Swapping residues in an antibody against a DUF982 protein

The target was a DUF982 domain-containing protein from Mesorhizobium: MKGSRPVISLLDFDILSRALTSAIRESPESDSMVQARELVCLYTGKKSADQNLIAALLHASRAQLDVEASKTNRPARID

The starting antibody Fv, with heavy (HC) and light (LC) chains each numbered sequentially: VH: EVQLVQSGAEVKKPGESLKISCKGSGYSFTTSLIGWVRQMPGKGLEWMGIISQPLGYIRYSPSFQGQVTISADKSITTAYLQWSSLKASDTAMYYCARMEMFRLRSRFFLWGQGTLVTVSS VL: DIVMTQTPLSSPVTLGQPASISCRSSQSLLHNDGFNLLSWLQQRPGQPPRLLIYEASNRFSGVPDRFSGSGAGTDFTLKISRVEAEDVGVYYCMQALHPPPTFGGGTKVEIK

Predicted complex (target, then binder):
């Protein structure tokens, strides 16, 4: 079983992945990889971000967006 | 030292609206998250929700979703908790708490002084 | 949601005697960096909560050394080696590993 996961609490991961989902919903034309990197850098205060964390956040955010889409015929409003 | 200063106590009647505030002192407040906590008279602590001020992102606990509105002023380090129509059961002490990320694991270390909200006819 | 169960509900203690408060979580609080993400809060009468212990055993700045935390996984303990009058209040455990964060029900420490 290959299970290399980034070192981040489940709570902090939930916060960041849902923040990323909101950012993608608000600006769908933007590059989501760039959005994820900027979010991690903002949240950590560092100038770089762990690539495994970025990948995990993008994966989780896509899953969250897919769930939102399956509940409505339209994208959810961003509040 | 960084502090969270909440707005003063409120005495209201059922059906009235209310907005209370939590203002961070100090520049570092802008990168933190704020949680709102209810403590009903003689009871324990309950999470109401968390707001990420830099992102404007809000997450409510299920029992409070649709019951209150959490917001923030992005240009000022202030978070808000708001009711459109108060009920007597909203009588409680309300705290804000600052969460900080430490090595990508959060902890709540700083608490406001509390805002007592009394709702009675 | 992670259920945090505290015992006892009330702990009357003679001044100068020890007190011990237990917290059990419904799931492990062991983070994949080796730290247990369990905090202890103190709420004195009429005051807001304040952080006493973080990461199960680390005292926060300004907390007297008569307070100590121990435990791992699902079982945690807060000890006060010699209870003083100022220690009267309600003590809460809190987890912040699993969303949403959750509190224990509280343990009231009082002088008998």
């Amino acid at each position: 079983m290959k299970g290399s996961r980034p070192v981040i609490s489940l709570l902090d991961f939930d916060i960041l992945s849902r923040a990323l989902t909101s950012a993608i919903r608000e600006s769908p034309e933007s590059d989501s990889m760039v959005q994820a990197r900027e979010l991690v850098c903002l949240y950590t205060g560092k100038k770089s971000a762990d690539q495994n964390l970025i990948a995990a956040l993008l994966h989780a955010s896509r899953a969250q967006l897919d769930v939102e889409a399956s509940k409505t015929n339209r994208p959810a409003r961003i509040d | 030292e960084v502090q969270l200063v909440q707005s003063g106590a409120e005495v209201k009647k059922p059906g009235e609206s209310l907005k209370i505030s939590c203002k961070g002192s100090g520049y570092s407040f802008t990168t933190s998250l704020i949680g709102w906590v209810r403590q009903m008279p003689g009871k324990g602590l309950e999470w109401m929700g968390i707001i990420s001020q830099p992102l404007g992102y809000i997450r409510y606990s299920p029992s409070f979703q649709g019951q209150v509105t959490i917001s923030a002023d992005k240009s000022i380090t202030t978070a808000y908790l708001q009711w459109s129509s108060l009920k007597a059961s909203d009588t409680a002490m309300y705290y804000c708490a600052r969460m900080e990320m430490f090595r990508l694991r959060s902890r709540f270390f700083l608490w406001g002084q509390g805002t007592l909200v009394t709702v009675s006819s | 949601d992670i259920v945090m169960t505290q015992t006892p509900l009330s702990s009357p203690v003679t001044l100068g005697q020890p007190a011990s408060i237990s917290c059990r979580s419904s799931q492990s609080l062991l983070h994949n960096d080796g730290f247990n993400l369990l905090s202890w809060l103190q709420q004195r009468p009429g005051q807001p909560p304040r952080l006493l212990i973080y990461e199960a055993s680390n005292r926060f700045s300004g907390v007297p050394d008569r307070f100590s935390g121990s435990g791992a996984g699902t079982d945690f303990t807060l000890k006060i080696s010699r209870v003083e009058a100022e220690d009267v209040g309600v003590y809460y455990c809190m987890q912040a590993l699993h969303p949403p964060p959750t509190f224990g029900g509280g343990t009231k420490v009082e002088i008998k």

All structures and outcomes here were computed predictions, and none was measured in a laboratory.

The first mutant combined HC Ser106Tyr with LC Phe35Tyr and scored below the starting design, which remained the incumbent. HC Ser106 had hydrogen-bonded to target Asp12 through both its backbone and its hydroxyl, whereas LC Phe35 had no stable contact. The mutant could not be placed confidently, but a tyrosine plausibly held its hydroxyl too far out to replace the serine's.

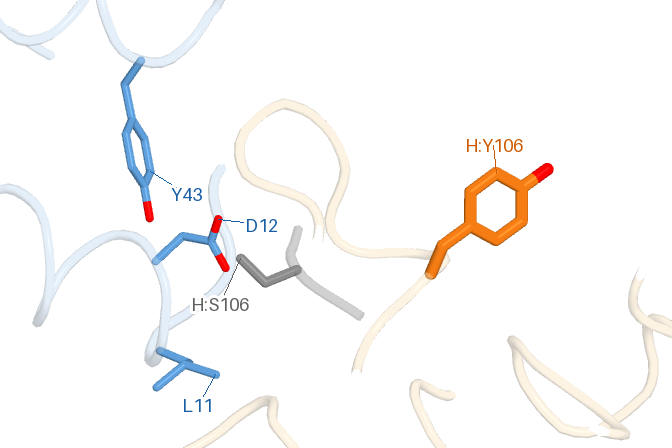
HC Ser106Tyr overlaid on the earlier pose, with the old side chain gray, the new one orange, and target Leu11, Asp12 and Tyr43 blue. Each close-up shows one of several predicted models, with close polar atoms joined by dashes; the text goes by what most predictions agree on, which may be fewer bonds.

HC Arg59Tyr and HC Met101Phe together were predicted to strengthen binding greatly, and this mutant became the incumbent. HC Arg59 had formed a salt bridge with target Asp14, but lay against the like charge of target Arg18. The neutral tyrosine hydrogen-bonded to that aspartate and packed against target Leu11, Asp14, Ile15 and Arg18, probably relieving repulsion while covering more of the helix. HC Phe101 kept the methionine's contacts with target Asp12 and Tyr43, and its broad ring also reached Ile8 and Thr44. Elsewhere, LC His31 gained a hydrogen bond to the target Val7 backbone, while HC Leu33 left target Ile15 and HC Leu55 left target Ala19. Either swap, or both, could have produced the gain.

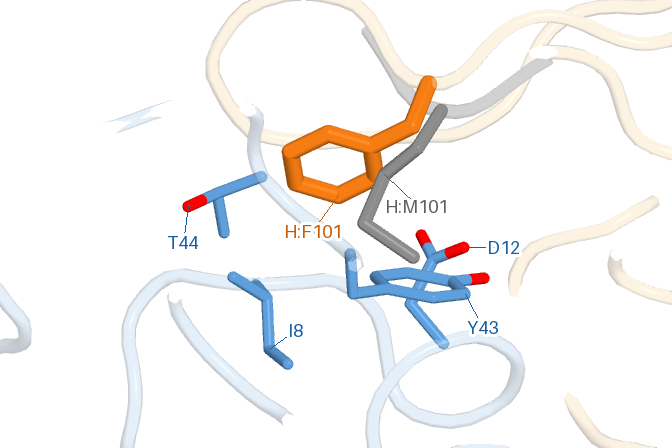
HC Met101Phe with target Ile8, Asp12, Tyr43 and Thr44.

Adding LC His31Phe and LC Phe35Tyr gave a mutant that scored above the incumbent, and both swaps were carried forward. LC Phe31 lay against target Ile8 and Ser9 as the histidine had, but gave up the hydrogen bond to target Val7. A more hydrophobic ring may have suited the isoleucine well enough to offset that loss. LC Tyr35, like its predecessor, made no lasting contact, so the contacts offered no clear explanation.

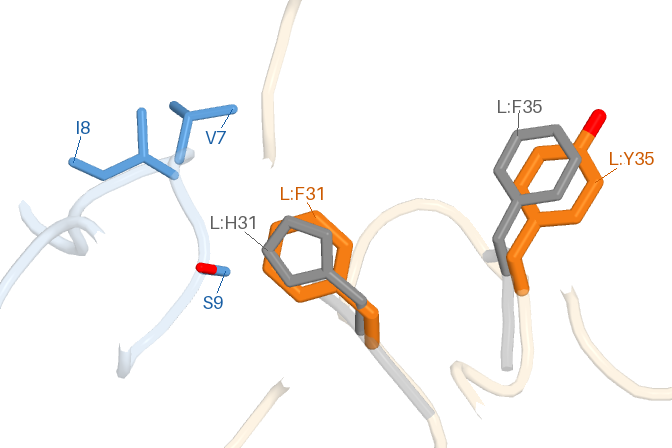
LC His31Phe and LC Phe35Tyr with target Val7, Ile8 and Ser9.

With HC Tyr59Arg and LC Leu37Glu, the antibody was predicted to bind much more weakly. The restored arginine recovered its salt bridge to target Asp14, but again sat beside target Arg18 and lacked the tyrosine's packing on Leu11 and Ile15. HC Leu55 also lost target Leu39, and HC Tyr57 lost target Ser22. The salt bridge seemed a poor trade for the ring, although the new charge at LC 37, which had no steady contact before or after, may have contributed.

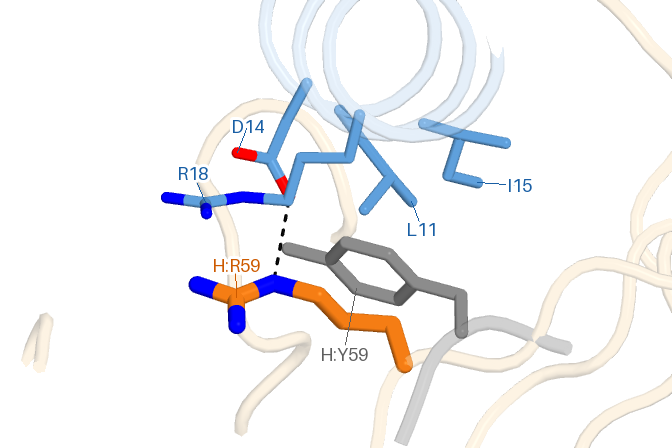
HC Tyr59Arg with target Leu11, Asp14, Ile15 and Arg18.

Paired instead with HC Arg105Thr, HC Tyr59Arg again scored far below the incumbent. HC Arg105 had only brushed target Ser9 and Asp12, and the mutant had no reliable pose. The shared swap suggested that losing the tyrosine's packing was costly, though it was never tested alone.

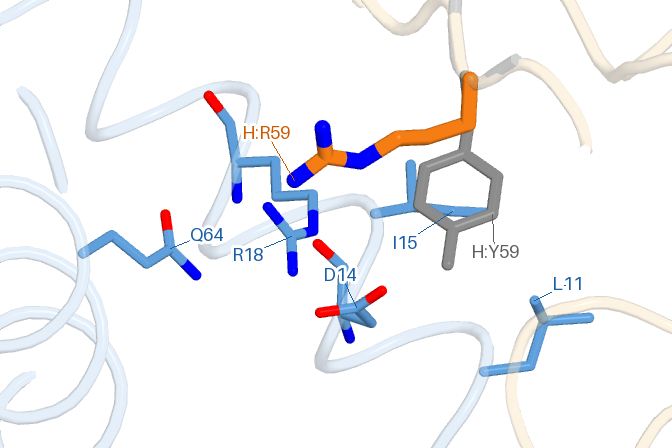
HC Tyr59Arg overlaid on the earlier pose, with target Leu11, Asp14, Ile15, Arg18 and Gln64.

The combination of HC Ser106Tyr and LC Leu37Glu was predicted to weaken binding sharply. The serine's hydrogen bonds to target Asp12 disappeared, and neither new side chain found a stable partner. LC Asp33 picked up target Val7, while HC Tyr57 lost target Ser22. Both mutants carrying HC Tyr106 had fared poorly, consistent with a need for a small hydrogen-bond donor beside the aspartate.

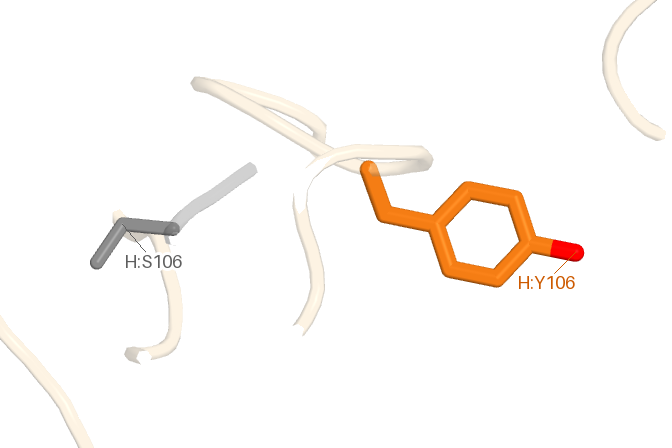
HC Ser106Tyr with the old binder overlaid on the new pose and no target residue near enough to draw.

A mutant bearing HC Tyr57Arg and HC Phe101Ser scored far below the incumbent. HC Tyr57 had rested on target Arg18, Ala19 and Ser22; the arginine kept only the alanine and formed a salt bridge with target Glu26. HC Ser101 hydrogen-bonded to target Asp12 but supplied none of the phenylalanine's packing. HC Ile50 gained contact with target Leu11, and HC Tyr59 stopped packing on target Asp14. The new polar interactions apparently could not replace the surface the rings had covered.

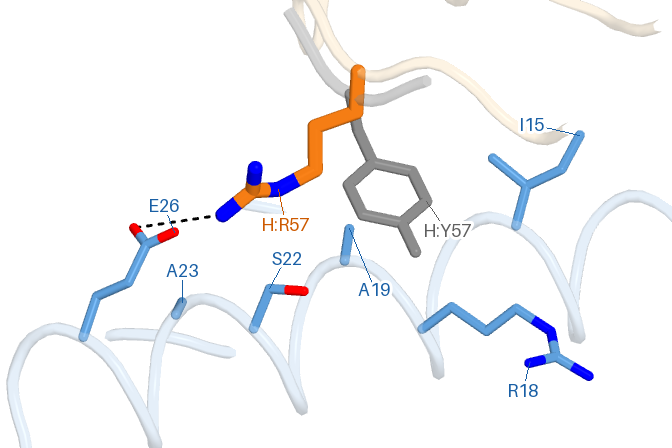
HC Tyr57Arg with target Ile15, Arg18, Ala19, Ser22, Ala23 and Glu26.

HC Ser52Ile with HC Pro54Leu scored about level with the incumbent, and neither swap was kept. The serine had only grazed target Tyr43, whereas the isoleucine packed against it and target Ile15. HC Leu54 met target Leu42 just as the proline had, and HC Leu104 gained contact with target Ile8. These larger hydrophobic residues seemed tolerated, but the extra contacts brought no evident benefit.

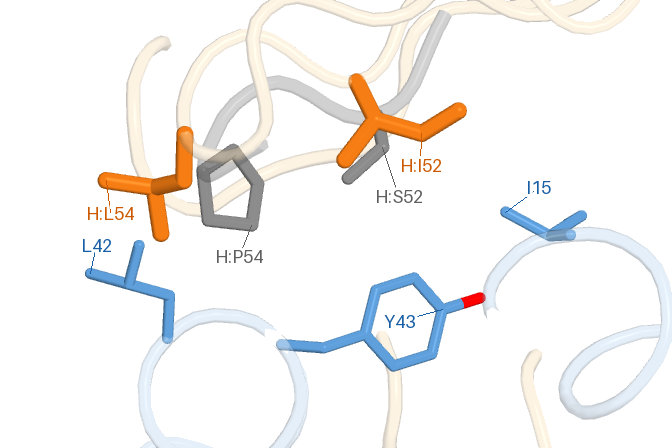
HC Ser52Ile and HC Pro54Leu with target Ile15, Leu42 and Tyr43.

After the swaps HC Ile50Arg and HC Tyr57Phe, predicted binding was much weaker. HC Ile50 had made no consistent contact, and the phenylalanine retained the ring that had lain on target Arg18, Ala19 and Ser22. A long, charged residue at HC 50 may have been hard to accommodate, but without a trustworthy pose this could not be separated from the loss of the tyrosine hydroxyl.

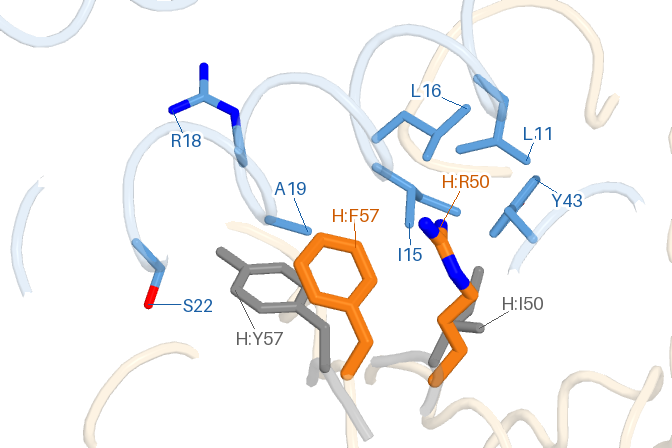
HC Tyr57Phe and HC Ile50Arg overlaid on the earlier pose, with target residues including Leu11, Ile15, Arg18, Ala19 and Ser22.

HC Tyr57Leu, accompanied by HC Leu104Ile, also scored far below the incumbent. Its placement was too uncertain to reveal new contacts. Leucine lacked the flat face that HC Tyr57 had offered the target helix. HC Leu104 had hydrogen-bonded backbone to backbone with target Ser9, and isoleucine, which branches closer to the main chain, might have disturbed that geometry.

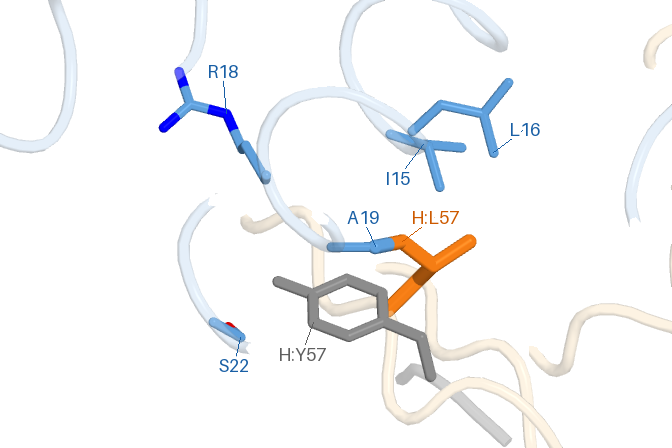
HC Tyr57Leu with target Ile15, Leu16, Arg18, Ala19 and Ser22.

The next mutant, HC Leu33Phe with HC Arg103Asn, was predicted to bind far more weakly. HC 33 shifted its contact from target Tyr43 to Ile15, while HC 103 had no steady partner in either form. HC Phe101 exchanged target Ile8 and Thr44 for Ile15, HC Phe102 moved onto target Ile8 and Tyr43, and HC Leu104 lost its backbone bond to target Ser9. Either swap could have prompted this rearrangement of the third HC binding loop.

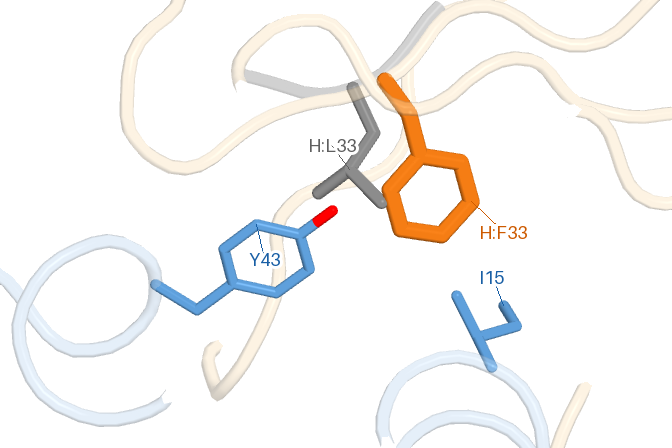
HC Leu33Phe with target Ile15 and Tyr43.

Joining HC Phe101Ser to LC Asn32Asp produced a mutant that scored far below the incumbent. Where the ring had covered target Ile8, Asp12, Tyr43 and Thr44, the serine scarcely reached the aspartate and tyrosine. LC Asn32 had hydrogen-bonded to the target Pro6 backbone, and that bond vanished, as expected for a carboxylate with no hydrogen to donate. Both losses may have mattered.

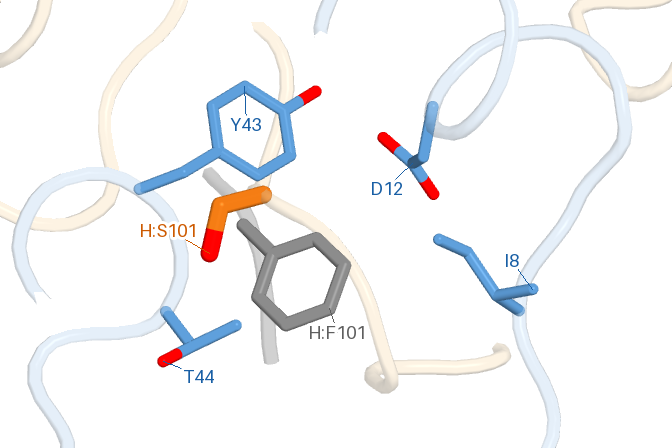
HC Phe101Ser with target Ile8, Asp12, Tyr43 and Thr44.

HC Thr31Asn and HC Arg105Pro were predicted to weaken binding greatly. HC 31 had no stable contact before or after, and the proline lost only the arginine's glancing touch on target Ser9 and Asp12. Nearby, however, HC Phe101 came off target Ile8 and Asp12, and the backbone bond between HC Leu104 and target Ser9 broke. Proline restricts the main chain and may have bent the loop out of its binding shape.

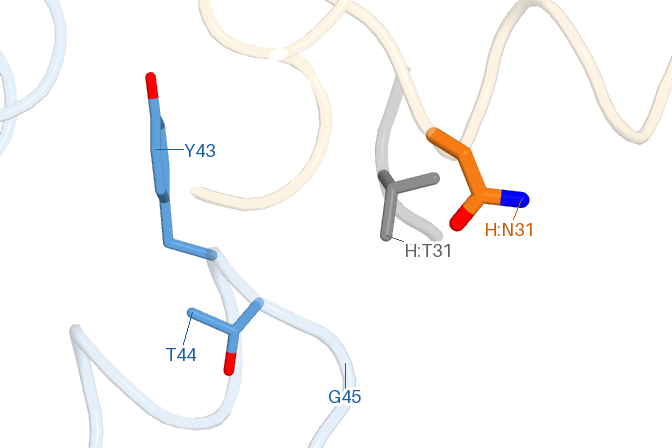
HC Thr31Asn with target Tyr43, Thr44 and Gly45.

When HC Leu55His was combined with LC Pro99Tyr, the mutant scored far below the incumbent. The leucine had lain against target Leu39 and Tyr43, and the proline against target Leu10, Leu11 and Asp14. No dependable pose emerged, but a polar histidine may have suited the first patch poorly, and a bulky tyrosine may have crowded the second.

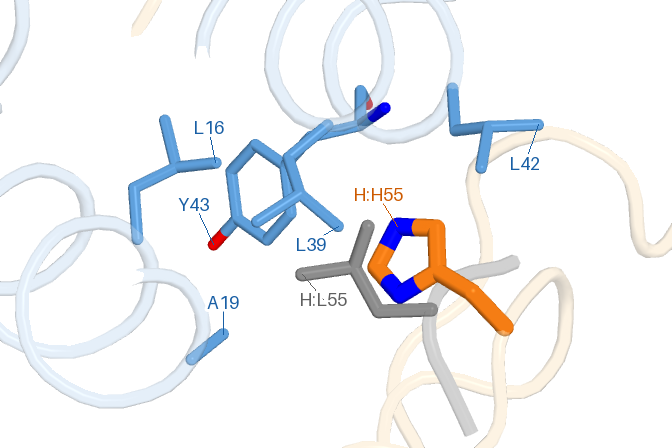
HC Leu55His overlaid on the earlier pose, with target Leu16, Ala19, Leu39, Leu42 and Tyr43.

For HC Arg103Trp with LC Leu97Phe, the prediction was much weaker binding. HC Arg103 had lacked a steady partner, but LC Leu97 had packed on target Ser9 and paired its backbone with those of target Leu10 and Leu11. Added bulk might have upset that close approach, although the mutant could not be positioned well enough to tell.

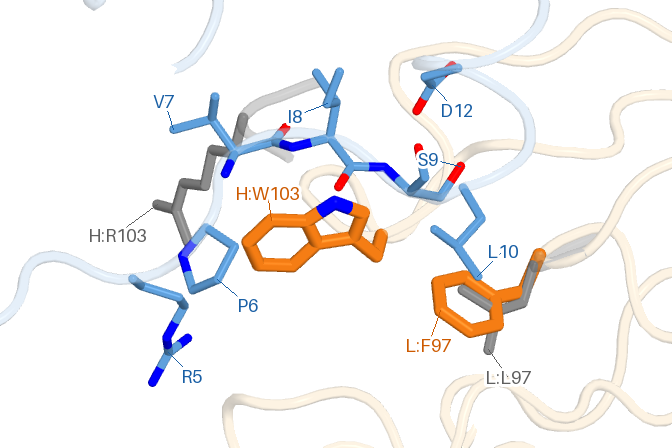
LC Leu97Phe and HC Arg103Trp with target Arg5 through Leu10 and Asp12.

The best design overall carried HC Arg59Tyr, HC Met101Phe, LC His31Phe and LC Phe35Tyr. It scored far above the start, and its interface was modelled with moderate confidence.

Its sequence was: VH: EVQLVQSGAEVKKPGESLKISCKGSGYSFTTSLIGWVRQMPGKGLEWMGIISQPLGYIYYSPSFQGQVTISADKSITTAYLQWSSLKASDTAMYYCARMEFFRLRSRFFLWGQGTLVTVSS VL: DIVMTQTPLSSPVTLGQPASISCRSSQSLLFNDGYNLLSWLQQRPGQPPRLLIYEASNRFSGVPDRFSGSGAGTDFTLKISRVEAEDVGVYYCMQALHPPPTFGGGTKVEIK

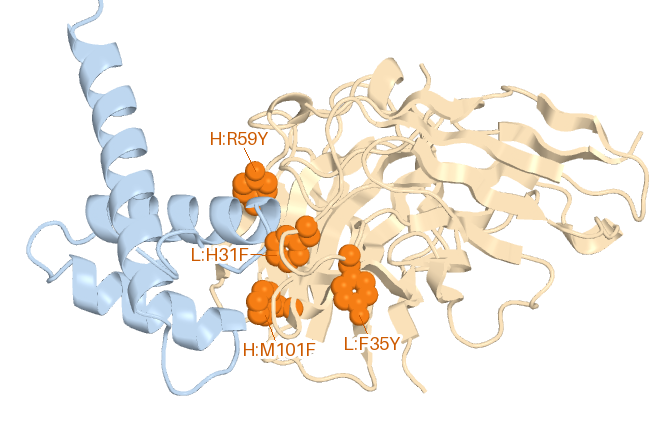
The final complex, with the target pale blue, the binder pale orange and the side chains that differ from the start as orange spheres.

Against this target, the predictions favored aromatic packing supported by short-range hydrogen bonds. They preferred a neutral tyrosine at HC 59, beside target Asp14 and Arg18, and a phenylalanine at HC 101, spanning target Ile8 and Tyr43. Tyrosine at HC 57 and phenylalanine at LC 31 extended the packing, along with nonpolar HC Leu55 and LC Pro99. Small donors were favored at HC Ser106, for target Asp12, and LC Asn32, for the target Pro6 backbone, while HC Leu104 and LC Leu97 held the target's main chain from Ser9 to Leu11.

Because the swaps came in pairs, each preference remained an inference. Within that limit, the predictions argued against arginine near target Arg18, a small residue at HC 101, a bulky one at HC 106, added charge at HC 50 or LC 37, and swaps likely to reshape the loops that paired with the target's backbone.